# Fitting a helical minibinder to a bacterial hemerythrin-like protein

An arginine, offering both a long stem to pack against and a charged tip for polar bonds, sat at one side of this site on a bacterial hemerythrin-like domain-containing protein. Beside it ran a strip of leucines and valines with a mostly basic rim, faced by the second and third helices of a 63-residue binder. All structures and binding outcomes here were computed, and none was measured.

Target sequence: MTAKRFVWDDSYSVKVPSIDEQHKKFFDITNQILDIIENTRSPDVKNSLILAVVELGRYALYHLSYEEECIFKFQCTECSDHPLSHDYYRKKVKEYLKQVRDKKTDIFVLAEEVAVFSREWLSKHIAAKDREYIPCMTRNKA

Starting binder: MSEIAKELQAYLRRRARESGLSAAELVDEMFRILIWLAKNYSGEELEELTDVVIDRIIELFDQ

The predicted pose of the binder on its target:
């Protein structure tokens, strides 16, 4: 049985619609990975899992850069260490890609680990770091 | 290494040299190539082509 899925509620909102939509998309990709794993472990779905893991990595990096650009654009000085938190996740993306490259990797095990880690990381990152920019971005109507 | 993998590797090296893209834009492009490969290839060929692109992404992270 695979891990539970993320279900959005308003407690995750950071009051910036574009960022909320990106957070929802990020979580949706983690759920998609878990859905693929639950349906079957046959070789037929290995490419779908590779695609989903890669898409999660791409979307995550896009999202992190989008937040950093907003913080810079609106001069949110209260968020100066925000990129350090993002660099941690970027390092994890690099580590996951190395594992995808490793021929001994069981892609089903890796994909579940990636989906669960990424969901938990983003949930904590929203609660701890993303809320720091709410006053700045709300003031600037981001 | 297969001929298509050699062609991809040469393309990626030339692209980084000649595109004028930022490191972030190159990384995004490399991920888009990975997504395309996963849709169009399978088995050992997908593994080989994926390795070529992933190596390039890792190099970009290390800059």
């Amino acid at each position: 049985m695979t891990a539970k899925r993320f279900v959005w509620d308003d407690s995750y909102s950071v009051k910036v619609p574009s960022i909320d939509e990106q957070h929802k998309k990020f979580f949706d990709i983690t759920n998609q990975i878990l859905d693929i794993i639950e349906n079957t472990r046959s070789p037929d779905v290995k490419n779908s899992l590779i695609l989903a893991v890669v898409e999660l990595g791409r979307y995550a990096l896009y999202h992190l850069s989008y937040e950093e650009e907003c913080i810079f654009k609106f001069q949110c000085t209260e968020c100066s260490d925000h990129p350090l938190s993002h660099d941690y996740y970027r390092k994890k993306v690099k580590e996951y890609l190395k594992q995808v490259r490793d021929k001994k990797t069981d892609i089903f095990v890796l994909a579940e680990e990636v989906a669960v880690f990424s969901r938990e990381w983003l949930s904590k990152h929203i609660a701890a770091k993303d809320r720091e920019y709410i006053p700045c971005m709300t003031r600037n109507k981001a | 290494m297969s001929e298509i993998a050699k062609e991809l590797q040469a393309y990626l090296r030339r692209r980084a040299r000649e595109s004028g893209l930022s490191a972030a834009e190159l990384v995004d492009e490399m991920f888009r190539i990975l997504i395309w490969l996963a849709k169009n290839y399978s088995g050992e060929e997908l593994e080989e082509l994926t390795d070529v692109v992933i190596d390039r992404i890792i190099e970009l992270f290390d800059q």

Each mutant was made from the running best, which at first was the starting binder.

## Along the third helix

The change p.Phe61Trp enlarged a binder ring that rested on target Lys94 at the end of helix 3. This mutant was predicted to bind less avidly than the running best. The tryptophan reached target Leu61, Val93 and Leu97 as well as Lys94, so the contacts alone did not explain the loss.

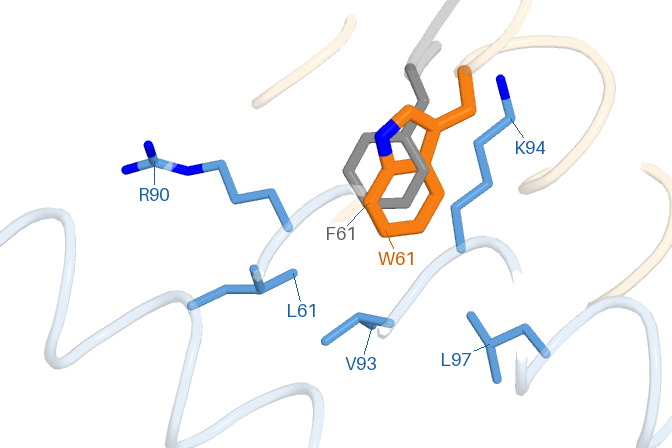
The change p.Phe61Trp, with the old side chain in gray, the new one in orange, and target Leu61, Arg90, Val93, Lys94 and Leu97 in blue. Throughout, dashed lines are the polar contacts of just the one model drawn; the text follows the consensus of the predictions, so the two can differ.

Near the start of the same helix, p.Glu47Tyr replaced a glutamate that grazed target Lys103. Modelled binding was impaired. The tyrosine lay against Lys103, which also gained a salt bridge from binder Glu44, but binder Asp51 and Asp55 stopped packing against target Arg101, and binder Ile54 left target Val100. The gain at the edge probably cost more useful packing farther in.

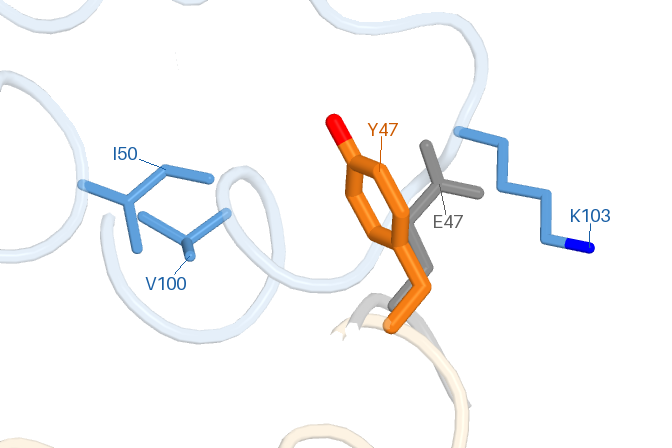
The change p.Glu47Tyr beside target Ile50, Val100 and Lys103.

With p.Glu47Ala, that glutamate by target Lys103 was trimmed to a methyl group. Binding was expected to stay about the same, and the change was not kept. The alanine had no stable partner, and the binder shifted, trading some helix 2 contacts for others. The light touch on Lys103 therefore seemed dispensable.

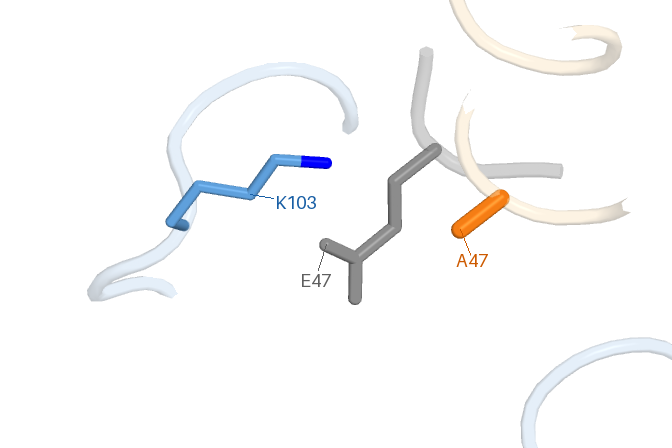
The change p.Glu47Ala beside target Lys103.

The mutant p.Ala38Lys/p.Ile54Glu/p.Asp55Trp altered both contacting helices. Binder Ala38 had touched target Leu51, binder Ile54 had lain against target Leu97, Val100 and Arg101, and binder Asp55 had formed a salt bridge with Arg101. Together the changes were expected to weaken the complex greatly, and no reliable binding arrangement emerged. Placing a charge among hydrophobic side chains at position 54 was a plausible cause, but no single change could be blamed.

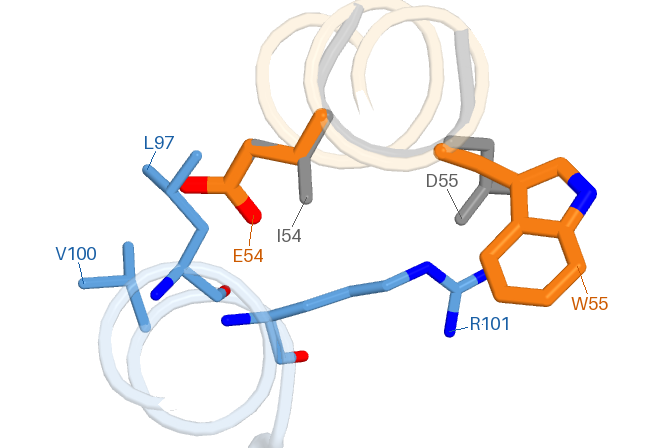
The changes p.Ile54Glu/p.Asp55Trp, overlaid on the earlier design's pose, with target Leu97, Val100 and Arg101.

The single change p.Ile54Trp put a large ring where the isoleucine had met target Leu97, Val100 and Arg101. Predicted binding went down. The tryptophan kept Leu97 and Arg101 and exchanged Val100 for target Val54, which binder Leu34 no longer touched. Other contacts rearranged on both helices, suggesting that the ring crowded its neighbours.

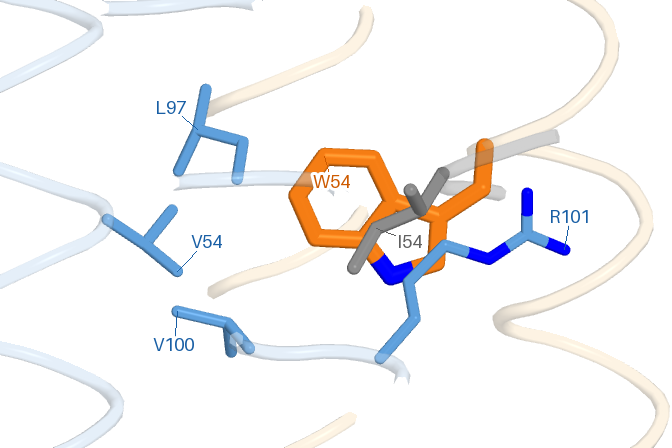
The change p.Ile54Trp among target Val54, Leu97, Val100 and Arg101.

In p.Glu47Ile, the glutamate that brushed target Lys103 became a branched hydrophobic residue. Versus the running best, this mutant was computed to bind far worse, and it could not be placed on the target with confidence. Isoleucine suits helices less well than glutamate or alanine, which may have contributed, but so faint a contact could not account for so large a loss.

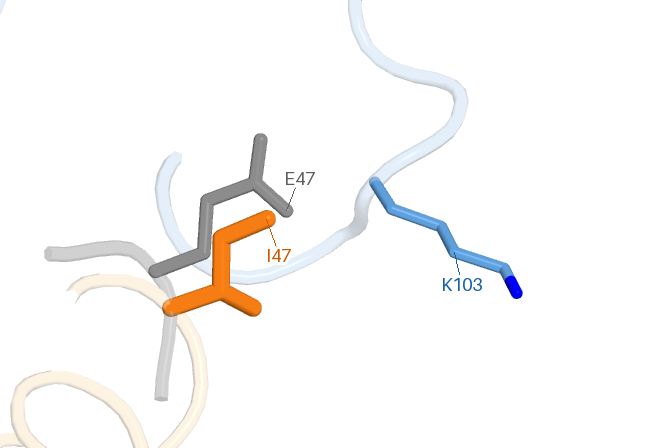
The change p.Glu47Ile beside target Lys103.

The change p.Phe61Lys swapped the ring resting on target Lys94 for a flexible, positive side chain. The mutant was predicted to bind far less avidly, with no dependable position on the target. Lost ring packing and repulsion from target Lys94 and Arg90 were likely reasons. Taken with the tryptophan result, this suggested a preference for a hydrophobic ring of moderate size.

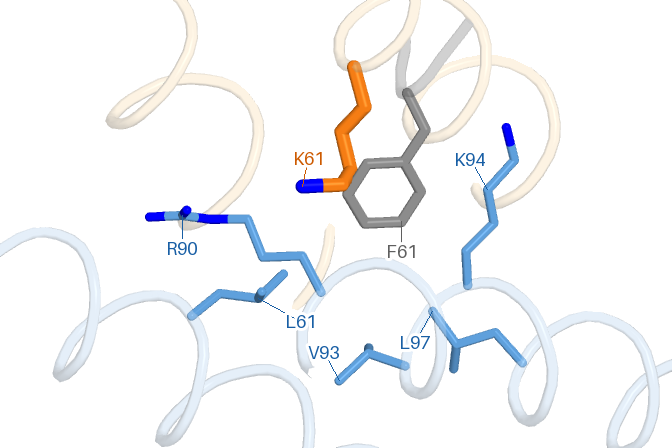
The change p.Phe61Lys with target Leu61, Arg90, Val93, Lys94 and Leu97.

Midway along helix 3, p.Asp55Gln replaced the aspartate that packed and paired with target Arg101 by a longer, neutral amide. Predicted binding was greatly improved, and this mutant became the running best. The glutamine lay along Arg101 and hydrogen-bonded to it. The binder also shifted: its Ala24 and Val27 reached target Leu61, its Val27 met target Arg58, and its Phe31 left target Gly57, Leu61 and Leu97. The longer side chain may have held the arginine while letting both helices settle more favorably, outweighing the lost salt bridge.

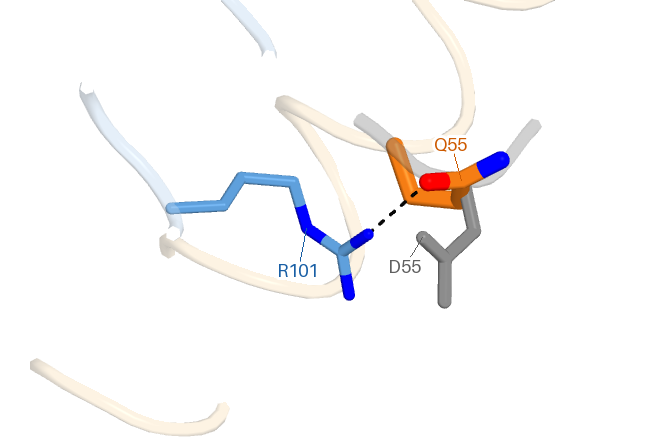
The change p.Asp55Gln beside target Arg101.

On the binder now carrying Gln55, p.Ile58Tyr replaced an isoleucine nestled among target Lys94, Leu97, Lys98 and Arg101. Binding was expected to weaken sharply. The tyrosine retained only the lysines, and binder Ala24 and Val27 lost their new contacts. In this design, the ring and its polar hydroxyl apparently fitted poorly near Leu97, with effects that spread to helix 2.

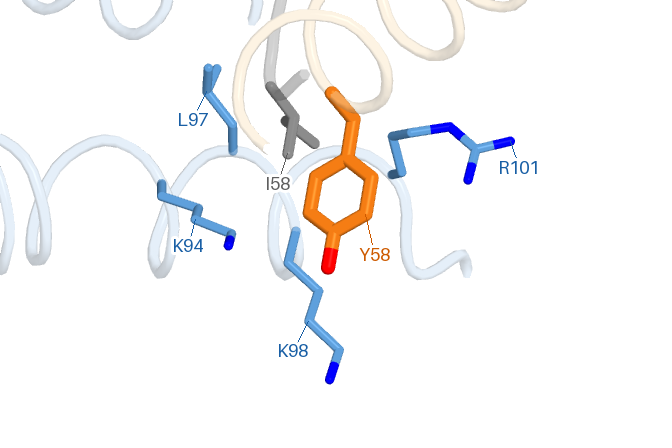
The change p.Ile58Tyr among target Lys94, Leu97, Lys98 and Arg101.

The change p.Leu46Val shortened a residue early in helix 3 that only skimmed target Asn47. It was predicted to weaken the complex greatly. The valine made no lasting target contact, while binder Phe31 lost target Leu51 and binder Phe61 lost target Arg90. The leucine may have supported the binder's own fold, although the interface contacts could not establish that.

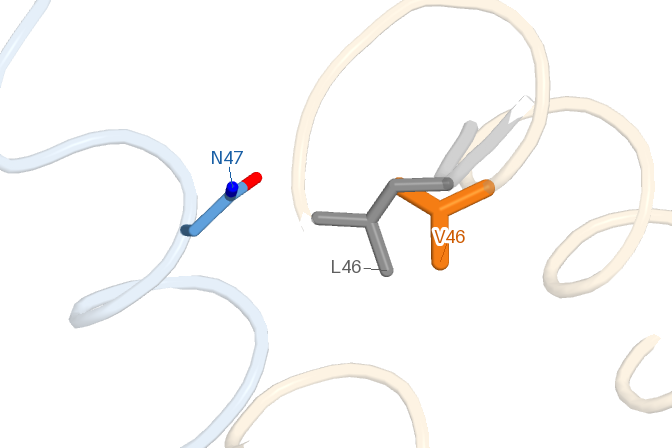
The change p.Leu46Val beside target Asn47.

## The second helix and the charged rim

In helix 2, p.Phe31Lys replaced a ring that lay across target Leu51, Val54, Glu55 and Arg58. Computed binding went up, and Lys31 joined Gln55 in the running best. The lysine still packed against Val54 and Glu55 and added a salt bridge to the latter, despite lying near the positive Arg58. Elsewhere, binder Ala24 gained target Tyr62 and binder Ile35 gained target Leu51, while binder Asp28 and Asp51 lost their salt bridges. Lysine probably suited this boundary because its stem could cover the valine while its tip met the acid.

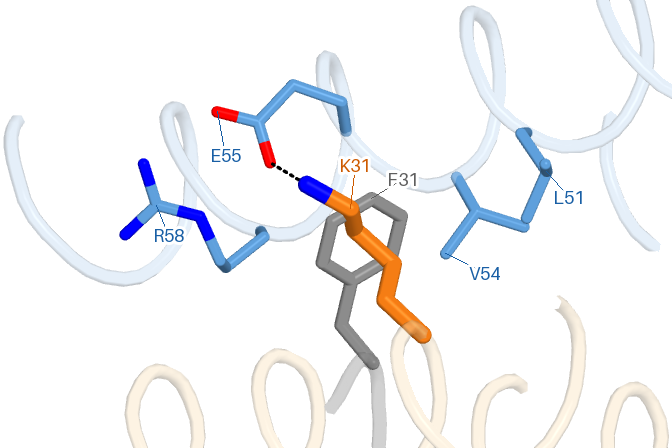
The change p.Phe31Lys with target Leu51, Val54, Glu55 and Arg58.

Across the interface on helix 3, p.Asp51Tyr enlarged an aspartate that now had only glancing contact with target Arg101. Versus the running best, the mutant was predicted to bind far worse. The tyrosine packed against target Arg101 and Lys103, so the contacts offered no clear explanation, though its bulk may have been awkward at this rim.

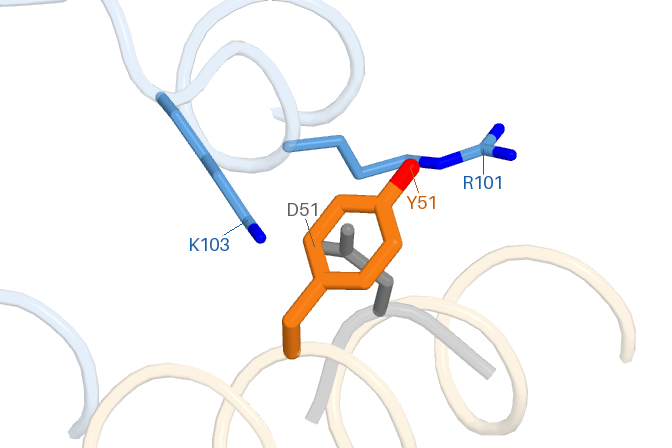
The change p.Asp51Tyr beside target Arg101 and Lys103.

The change p.Asp28Gly removed a helix 2 side chain that leaned on target Arg58 and lay near the similarly charged target Glu55. The mutant was predicted to bind about as well as the running best and was not kept. Glycine scarcely reached Arg58, and binder Lys31 was no longer close to that arginine. Reduced repulsion may have offset the lost packing.

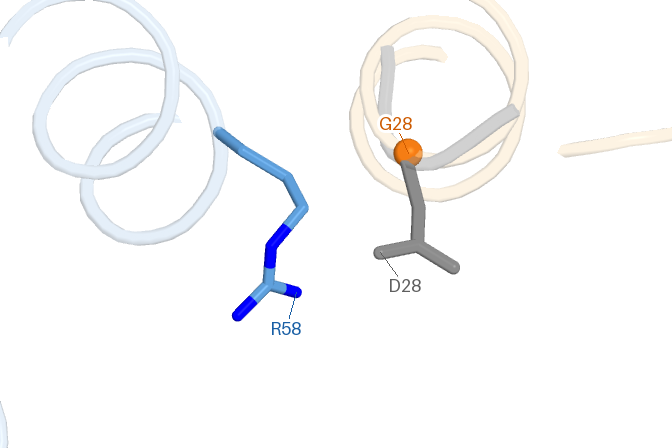
The change p.Asp28Gly beside target Arg58.

The mutant p.Ala38Met/p.Asp51Ser/p.Arg56Glu altered three binder residues with little hold on the target. Ala38 grazed target Asn47, Asp51 grazed target Arg101, and Arg56 had no consistent partner across the interface. Modelled binding was improved, and all three changes entered the running best. The methionine spread over target Asn47, Ile50 and Leu51, and the serine made hydrogen bonds with Arg101, including through backbone. Binder Glu56 stayed out of contact, although its charge may have suited the basic rim. Better packing and hydrogen bonding were both plausible contributors, but their effects were not separated.

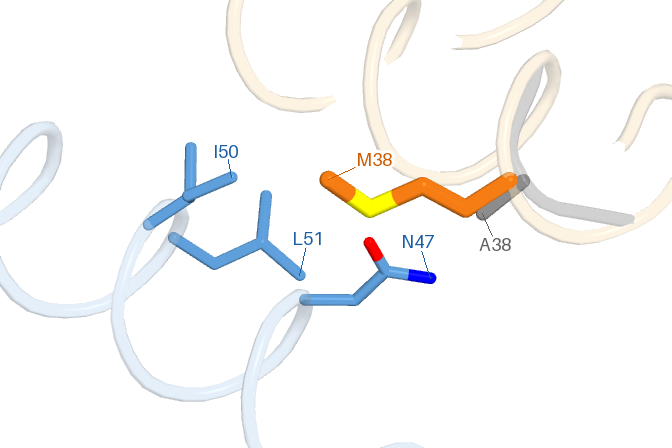
The change p.Ala38Met with target Asn47, Ile50 and Leu51.

## Around target Lys94 and Arg58

The change p.Ile58Trp replaced the helix 3 isoleucine, which now rested on target Lys94, Leu97 and Lys98. Binding was expected to stay about the same, so isoleucine was retained. The tryptophan packed against Lys94 and Leu97 and hydrogen-bonded to the backbone of Lys94, perhaps compensating for the lost contact with Lys98.

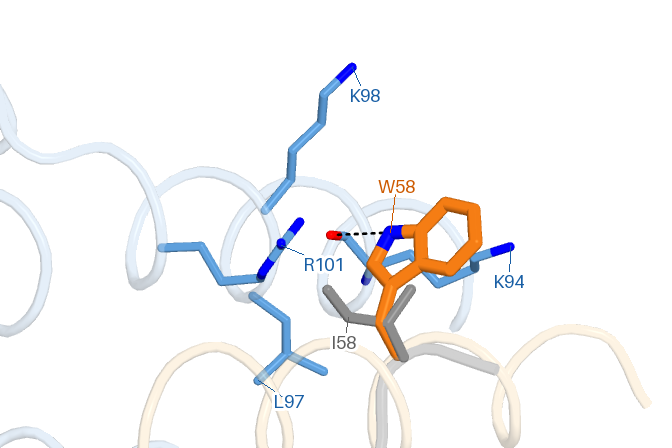
The change p.Ile58Trp among target Lys94, Leu97, Lys98 and Arg101.

The mutant p.Ala23Pro/p.Asp28Glu/p.Ile33Val was confined to binder helix 2, where Ala23 brushed target Leu61, Asp28 leaned on target Arg58, and Ile33 made no persistent target contact. It was predicted to leave the complex about as strong as before and was not carried forward. The proline and valine engaged the target no more than their predecessors had. The glutamate formed a salt bridge with Arg58 but also approached target Glu55, so attraction and repulsion may have cancelled.

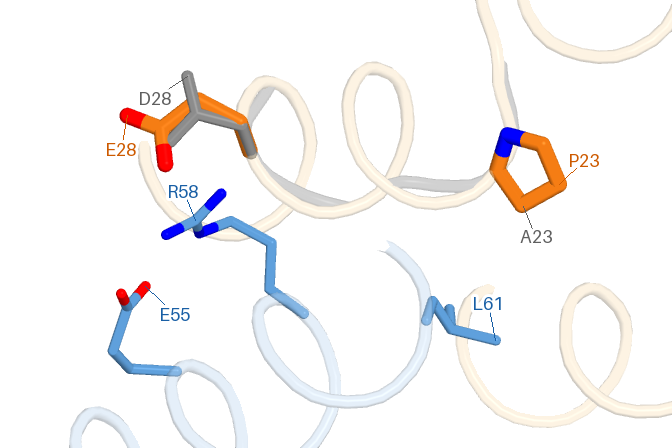
The changes p.Ala23Pro/p.Asp28Glu with target Glu55, Arg58 and Leu61.

With p.Asp28Gln, the same aspartate against target Arg58 became a neutral amide. Predicted binding was essentially flat, and the aspartate stayed. The glutamine kept the packing and added a hydrogen bond to Arg58. Such a bond may gain little at a rim, where water can satisfy the same groups.

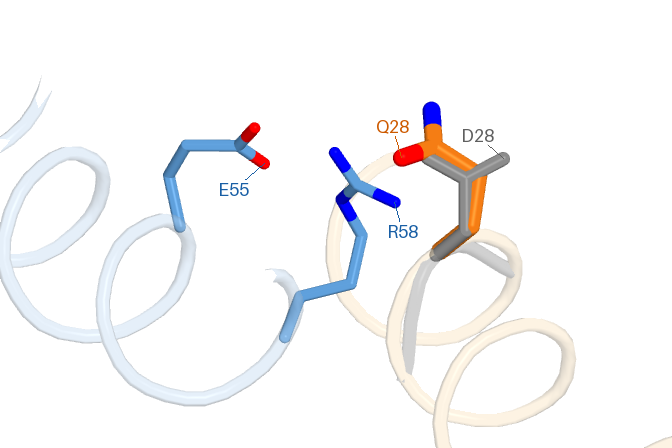
The change p.Asp28Gln beside target Glu55 and Arg58.

The change p.Ile58Phe put a plain aromatic ring where isoleucine met target Lys94, Leu97 and Lys98. Versus the running best, it was computed to bind about equally well and was not adopted. The ring kept those partners and reached target Arg101, while Lys94 gained a salt bridge from binder Glu59 and packing from binder Asp62. Since both phenylalanine and tryptophan were tolerated, size alone seemed unlikely to explain the tyrosine result. Its hydroxyl, or the earlier design in which it was tested, may have mattered.

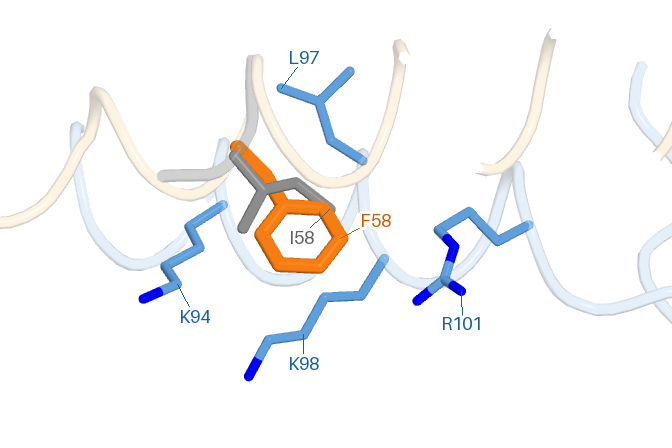
The change p.Ile58Phe among target Lys94, Leu97, Lys98 and Arg101.

## The interface as a whole

The best design overall carried p.Phe31Lys/p.Ala38Met/p.Asp51Ser/p.Asp55Gln/p.Arg56Glu. It was predicted to bind far better than the starting binder, with a confidently modelled interface.

Final binder: MSEIAKELQAYLRRRARESGLSAAELVDEMKRILIWLMKNYSGEELEELTSVVIQEIIELFDQ

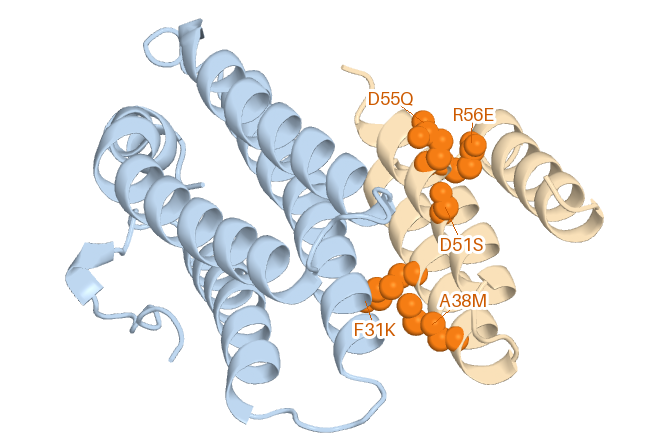
The whole final complex, with the target in pale blue, the binder in pale orange, and side chains that differ from the start as orange spheres.

The predictions favored hydrophobic side chains over the target's leucines and valines. On binder helix 3, Ile54, Ile58 and Phe61 gathered around target Leu97, while Ile57 met target Val54. On helix 2, binder Leu34, Ile35 and Met38 covered target Leu51, binder Ala24 met target Leu61 and Tyr62, and binder Val27 lay against target Arg58.

At the rim, they favored glutamine at binder position 55 to hydrogen-bond with target Arg101, and lysine at position 31 to pair with target Glu55. Binder Met38, the small polar Ser51 and Glu56 were supported only as a group. Position 28 was permissive, and position 58 accepted phenylalanine or tryptophan without a clear gain.

The predictions argued against tryptophan at binder positions 54 and 61, tyrosine at 47, 51 and 58, lysine at 61, valine at 46 and isoleucine at 47. Across the site, they favored matching each side chain's reach and polarity to its partner over simply touching more of the target.